The starting design is a 113-residue nanobody that sits against its target, the ribonuclease P protein component from Clostridia, using all three CDR loops and one framework residue. Both the structures and the binding outcomes described here are computed predictions, not measurements.

Target: MPDVAQGLVLMLPERIRLRKSKEFQRVYLDGKAFYGKFITLRVLSRGDLDDTRFGFAPSRKIRRAVDRNLVKRRYREICRKCYPFLKSGYDVVVNIKESAVTATFAELRDDFYGLLKRAGLFLTS

Starting nanobody: DVQLQASGGGSVQAGGSLRLSCVASQNLSSFNTWGWYRQVPGSQRERVALISNDRKWVAGSVEGRFTISRDNAKNSIYLQMNNLKPEDSAVYYCRAQTYNSYWGQGTQVTVSS

Numbering runs sequentially along each chain rather than following an antibody scheme. The nanobody gathers around target loop residues P84 and F85. Its T33 and L50 touch both, Q97 touches P84, and S52, R55 and W57 lie against F85. Framework R47 hydrogen-bonds to the target backbone at P84 and L86, while Y99 rests on target P13 and R80. Each variant is compared with the parent sequence, meaning the best design so far.

Q: What happens with Y99W, in the nanobody's CDR3?

A: The variant is a better predicted binder. Tyrosine touches target P13 and R80, whereas tryptophan also reaches M11, L12, I16, R76, C79 and Y83. Its larger ring probably fills this partly hydrophobic site more completely. Nanobody V58 also gains a backbone hydrogen bond to target S125. Y99W joins the parent sequence.

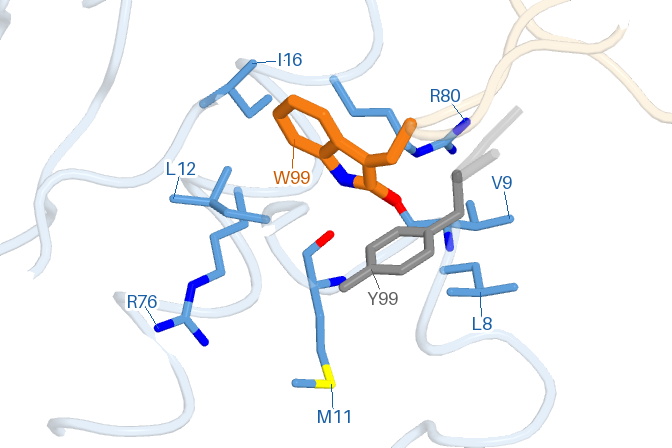
Y99W near target M11, L12, I16, R76 and R80, with the old side chain gray, the new one orange and target residues blue. Each close-up shows one of several predicted models, with close polar atoms joined by dashes; the description keeps to bonds found in a majority of the models.

Q: How do I51P and S52T fare together in CDR2?

A: Predicted binding is far weaker. In the parent, I51 only grazes target F85 and S52 lies against it, but the variant has no reliable placement. Proline may distort the backbone, or threonine may crowd F85; the pair cannot tell us which.

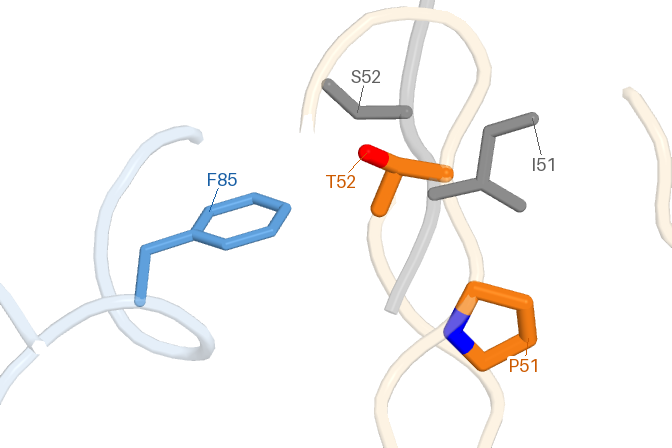
I51P and S52T beside target F85.

Q: What about N100R with S101T, in CDR3?

A: Computed binding drops sharply, and the complex cannot be modelled with confidence. The original residues merely brush target P13 and R15, respectively. An added positive charge near R15 could be unfavorable, though neither replacement is tested alone.

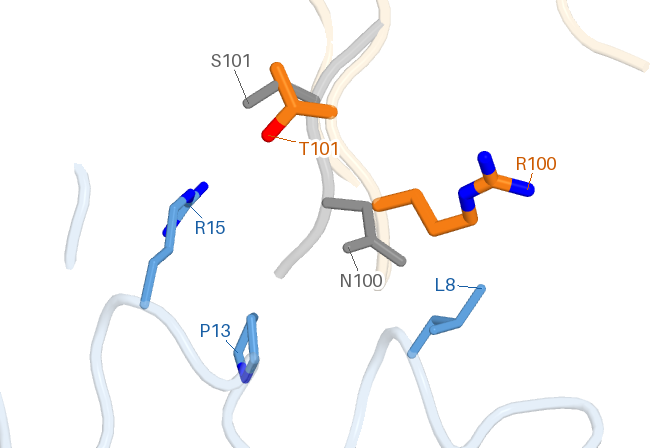
N100R and S101T near target P13 and R15.

Q: Does F31D, in CDR1, make a difference?

A: Predicted binding stays about the same. Phenylalanine has no lasting target contact, and aspartate makes a salt bridge to target K81. However, nanobody V58 loses its bond to S125, and W99 loses touch with I16 and Y83. Gain and losses may cancel, and the parent stays.

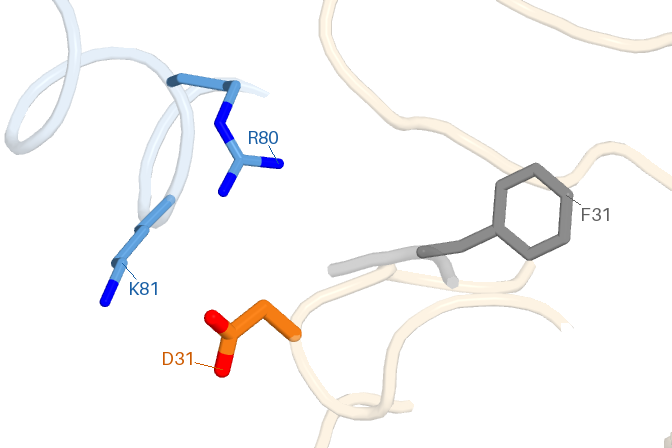
F31D near target R80 and K81.

Q: Staying in CDR1, what do N32E and T33L do?

A: They are predicted to diminish binding greatly. In the parent, N32 hydrogen-bonds to target R80, and T33 sits on P84 and F85. With both lengthened, no convincing binding arrangement emerges. Leucine may be too bulky there, but its effect cannot be separated from glutamate's.

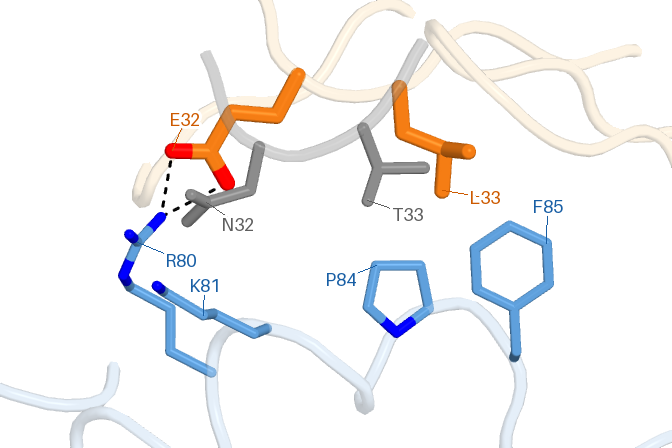
N32E and T33L near target R80, K81, P84 and F85.

Q: How does S52N in CDR2 compare with the parent?

A: It is a much poorer predicted binder. Serine rests against target F85, while the asparagine variant's position is uncertain. The larger amide may not fit beside that ring.

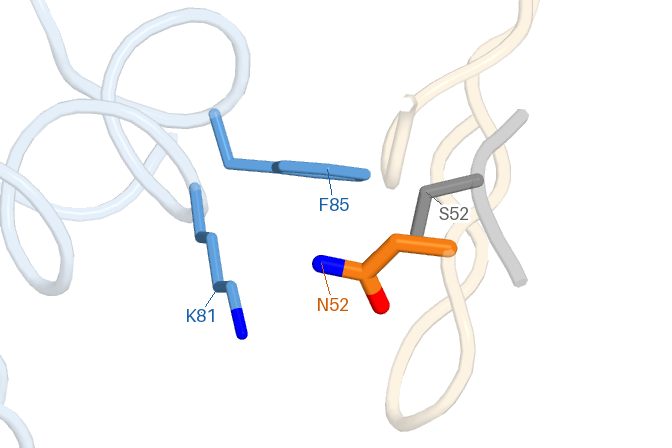
S52N near target K81 and F85.

Q: And N32P in CDR1, combined with S52D in CDR2?

A: Computed binding goes down steeply, leaving no trustworthy model of the complex. Proline cannot supply N32's side-chain hydrogen bond to target R80, and aspartate brings bulk and charge to serine's place on F85. Either could be responsible.

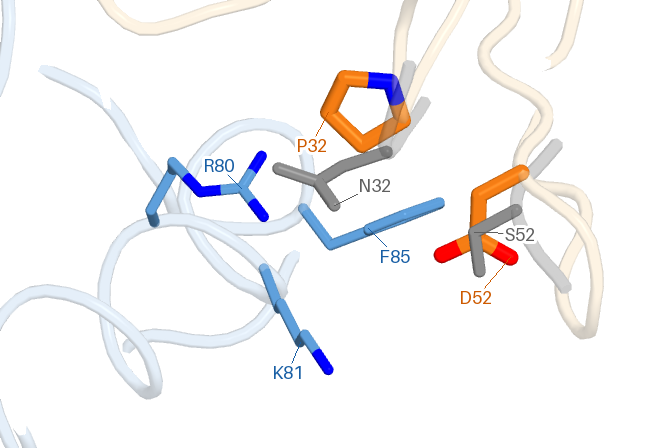
N32P and S52D near target R80, K81 and F85.

Q: What follows from V58H in CDR2 plus W99V in CDR3?

A: Predicted binding is much weaker, and the nanobody's placement becomes doubtful. V58 bonds to target S125 through its backbone, which histidine could in principle also do. Valine, however, cannot span tryptophan's broad site around target P13 and R80. That makes W99V the likelier cause, though it is not isolated.

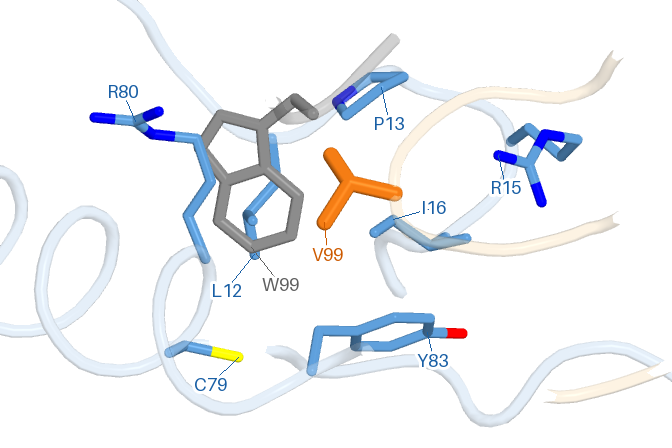
W99V near target L12, P13, I16, C79, R80 and Y83.

Q: What does S52T do on its own?

A: This replacement is predicted to diminish binding severely. Threonine keeps serine's hydroxyl and adds only a methyl group, yet the fit against target F85 is no longer reliably modelled. Space seems very tight, and the earlier I51P is not needed for a large loss.

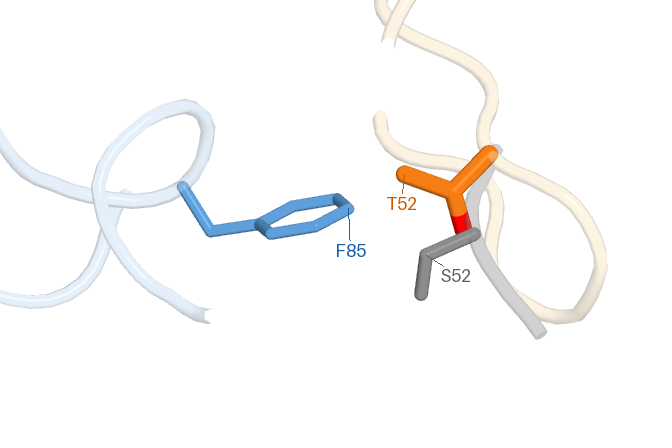
S52T beside target F85.

Q: Then how about S52V, at the same position?

A: This too is a far poorer predicted binder, with no dependable placement. A hydrophobic side chain might seem suited to target F85, but valine, like threonine and asparagine, is larger than serine. Size is the simplest shared explanation.

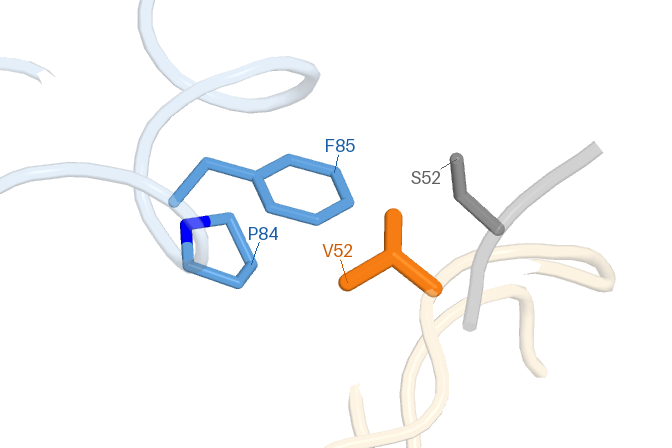
S52V beside target P84 and F85.

Q: What is the effect of W57M, further along CDR2?

A: Computed binding falls a long way, and the complex becomes uncertain. Tryptophan lies on target F85 and L123 and hydrogen-bonds to the backbone of T124. Methionine offers neither the flat ring nor its NH donor, and both may matter.

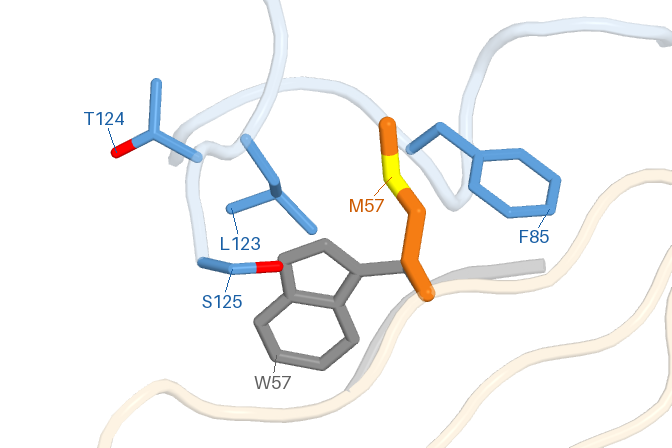
W57M near target F85, L123, T124 and S125.

Q: Back in CDR1, what does N32D bring?

A: Predicted binding is stronger. Asparagine hydrogen-bonds to target R80, whereas aspartate nestles against both R80 and K81 and forms salt bridges with each. Negative charge in nearly the same shape appears to suit this basic helix, even though nanobody V58 loses its bond to S125. N32D is carried forward.

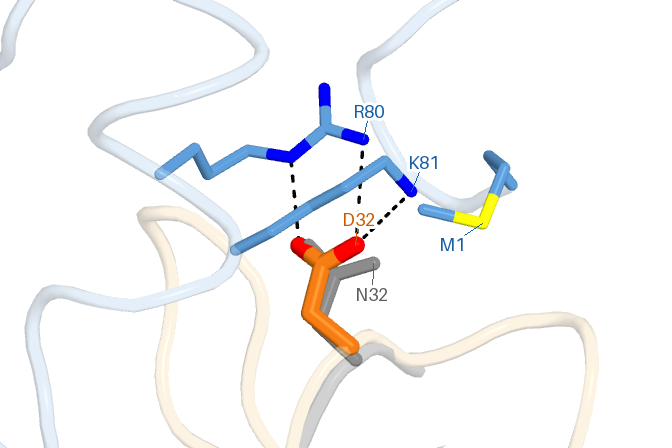
N32D beside target R80 and K81.

Q: How does the new parent respond to N100Y in CDR3?

A: Computed binding goes down. Asparagine has no consistent contact here, while tyrosine settles against target P13. The contacts do not explain the decline.

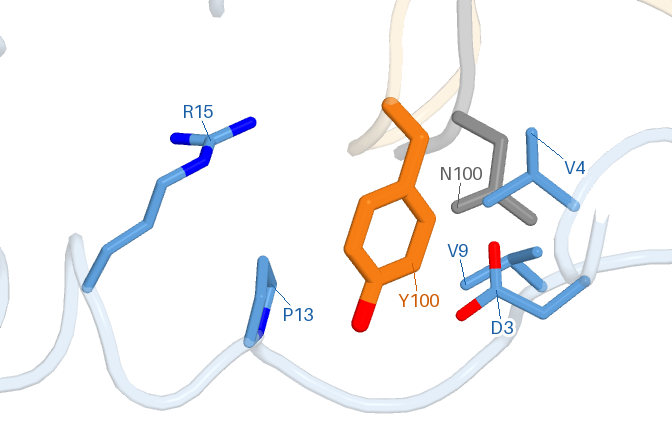
N100Y near target P13 and R15.

Q: What does F31D do now that D32 is its neighbor?

A: The variant is a poorer predicted binder. Aspartate again replaces a largely unengaged phenylalanine and pairs with target K81, but D32 loses its own salt bridge to that lysine. The interaction seems to be transferred rather than added.

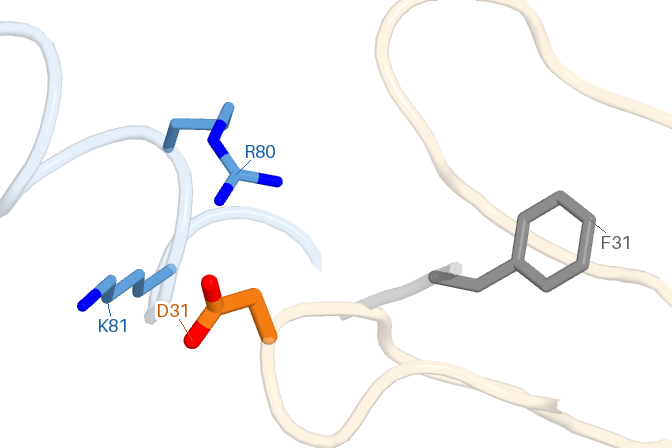
F31D alongside target R80 and K81.

Q: What if D32E lengthens the acid in CDR1?

A: Predicted binding is weaker. Glutamate keeps the same packing and salt bridges with target R80 and K81, so the contacts offer no explanation. Its extra length and flexibility may carry a cost.

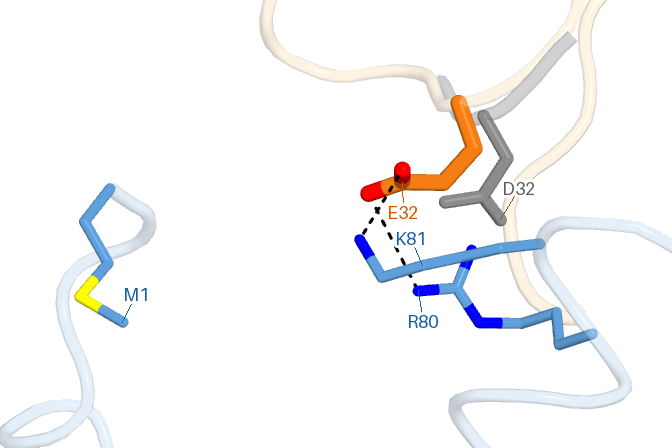
D32E beside target R80 and K81.

Q: Where does Q97R, in CDR3, lead?

A: It is predicted to diminish binding. Both side chains touch target P84, but nanobody W99 loses a backbone hydrogen bond to target R15. The longer, positive arginine may unsettle the loop against this basic surface.

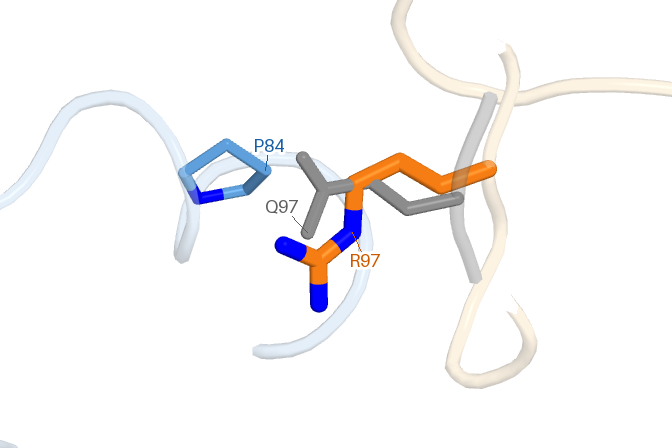
Q97R beside target P84.

Q: How do D54E and R55M work out in CDR2?

A: Together they are predicted to boost binding. D54 only skims target Y113, while E54 hydrogen-bonds to it and reaches R109 for a salt bridge. M55 keeps arginine's contacts with target F85 and F122 and adds C82 and Y113. A longer acid and a neutral, hydrophobic neighbor both seem to suit this patch, although their shares are unknown. Both enter the parent sequence.

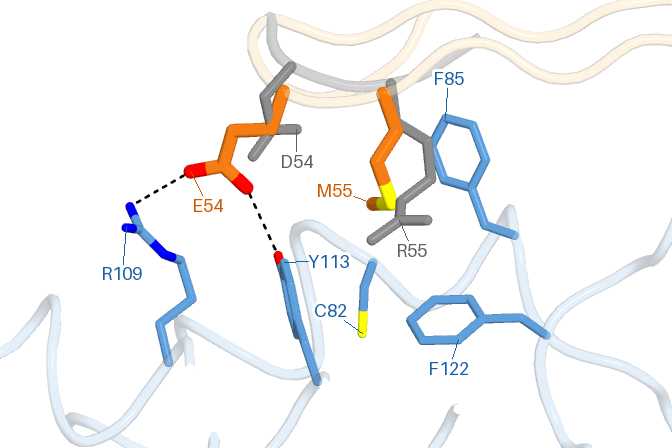
D54E and R55M near target C82, F85, R109, Y113 and F122.

Q: What comes of pairing F31D in CDR1 with S101D in CDR3?

A: Computed binding goes up. Neither old residue holds a stable contact, but D31 forms a salt bridge with target K81, and D101 with target R15. Nanobody R47 and Q97 gain hydrogen bonds to S88 and Y83, respectively. Against that, D32 gives up K81, M55 leaves F122, and nanobody R95 comes close to the like-charged R15. F31D alone did not help earlier parents, which points toward S101D, but that replacement is never tested separately. Both are kept.

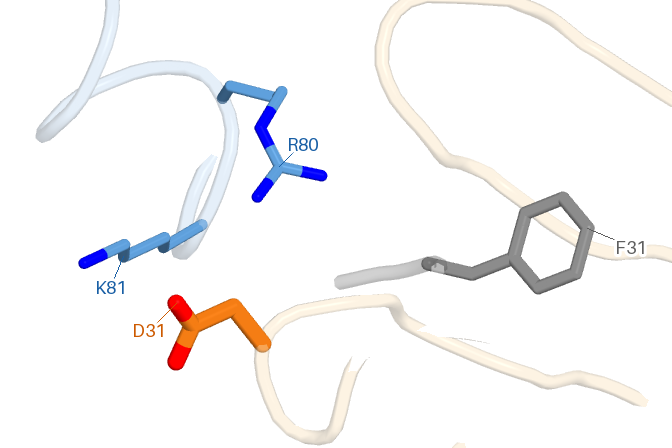
F31D next to target R80 and K81.

The best design overall carries F31D, N32D, D54E, R55M, Y99W and S101D. It is a far better predicted binder than the start, with a confidently modelled interface.

Final nanobody: DVQLQASGGGSVQAGGSLRLSCVASQNLSSDDTWGWYRQVPGSQRERVALISNEMKWVAGSVEGRFTISRDNAKNSIYLQMNNLKPEDSAVYYCRAQTWNDYWGQGTQVTVSS

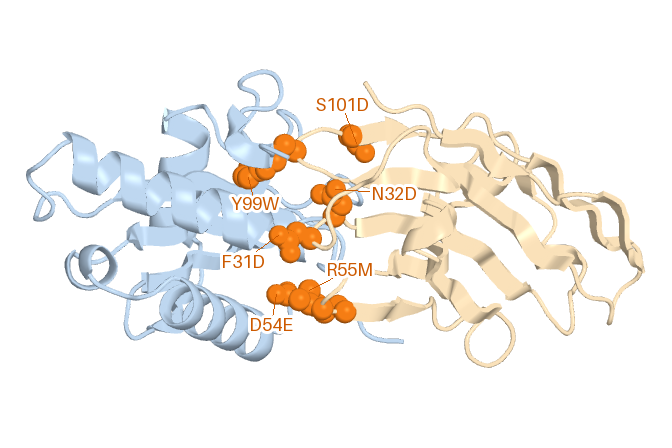
The final complex, with the target pale blue, the nanobody pale orange and side chains that differ from the start as orange spheres.

What the predictions favor for this target is a close fit around its P84 and F85, supplied by nanobody T33, L50, a small serine at 52 and tryptophan at 57. R47 holds the neighboring target backbone, and glutamine at 97 is preferred to arginine. Position 99 favors a large aromatic ring, which in the final model lies against target L10, M11, R76, E77 and R80.

Around that core, the predictions favor acids facing the target's basic residues: aspartate at 32 for R80, glutamate at 54 for R109 alongside hydrophobic M55, and aspartates at 31 and 101, supported only as a pair, for K81 and R15. They argue against enlarging position 52, shrinking either tryptophan, lengthening D32 or placing tyrosine at 100. They also caution against extra positive charge in CDR3, and against counting a new salt bridge as a gain when it only displaces a neighbor's.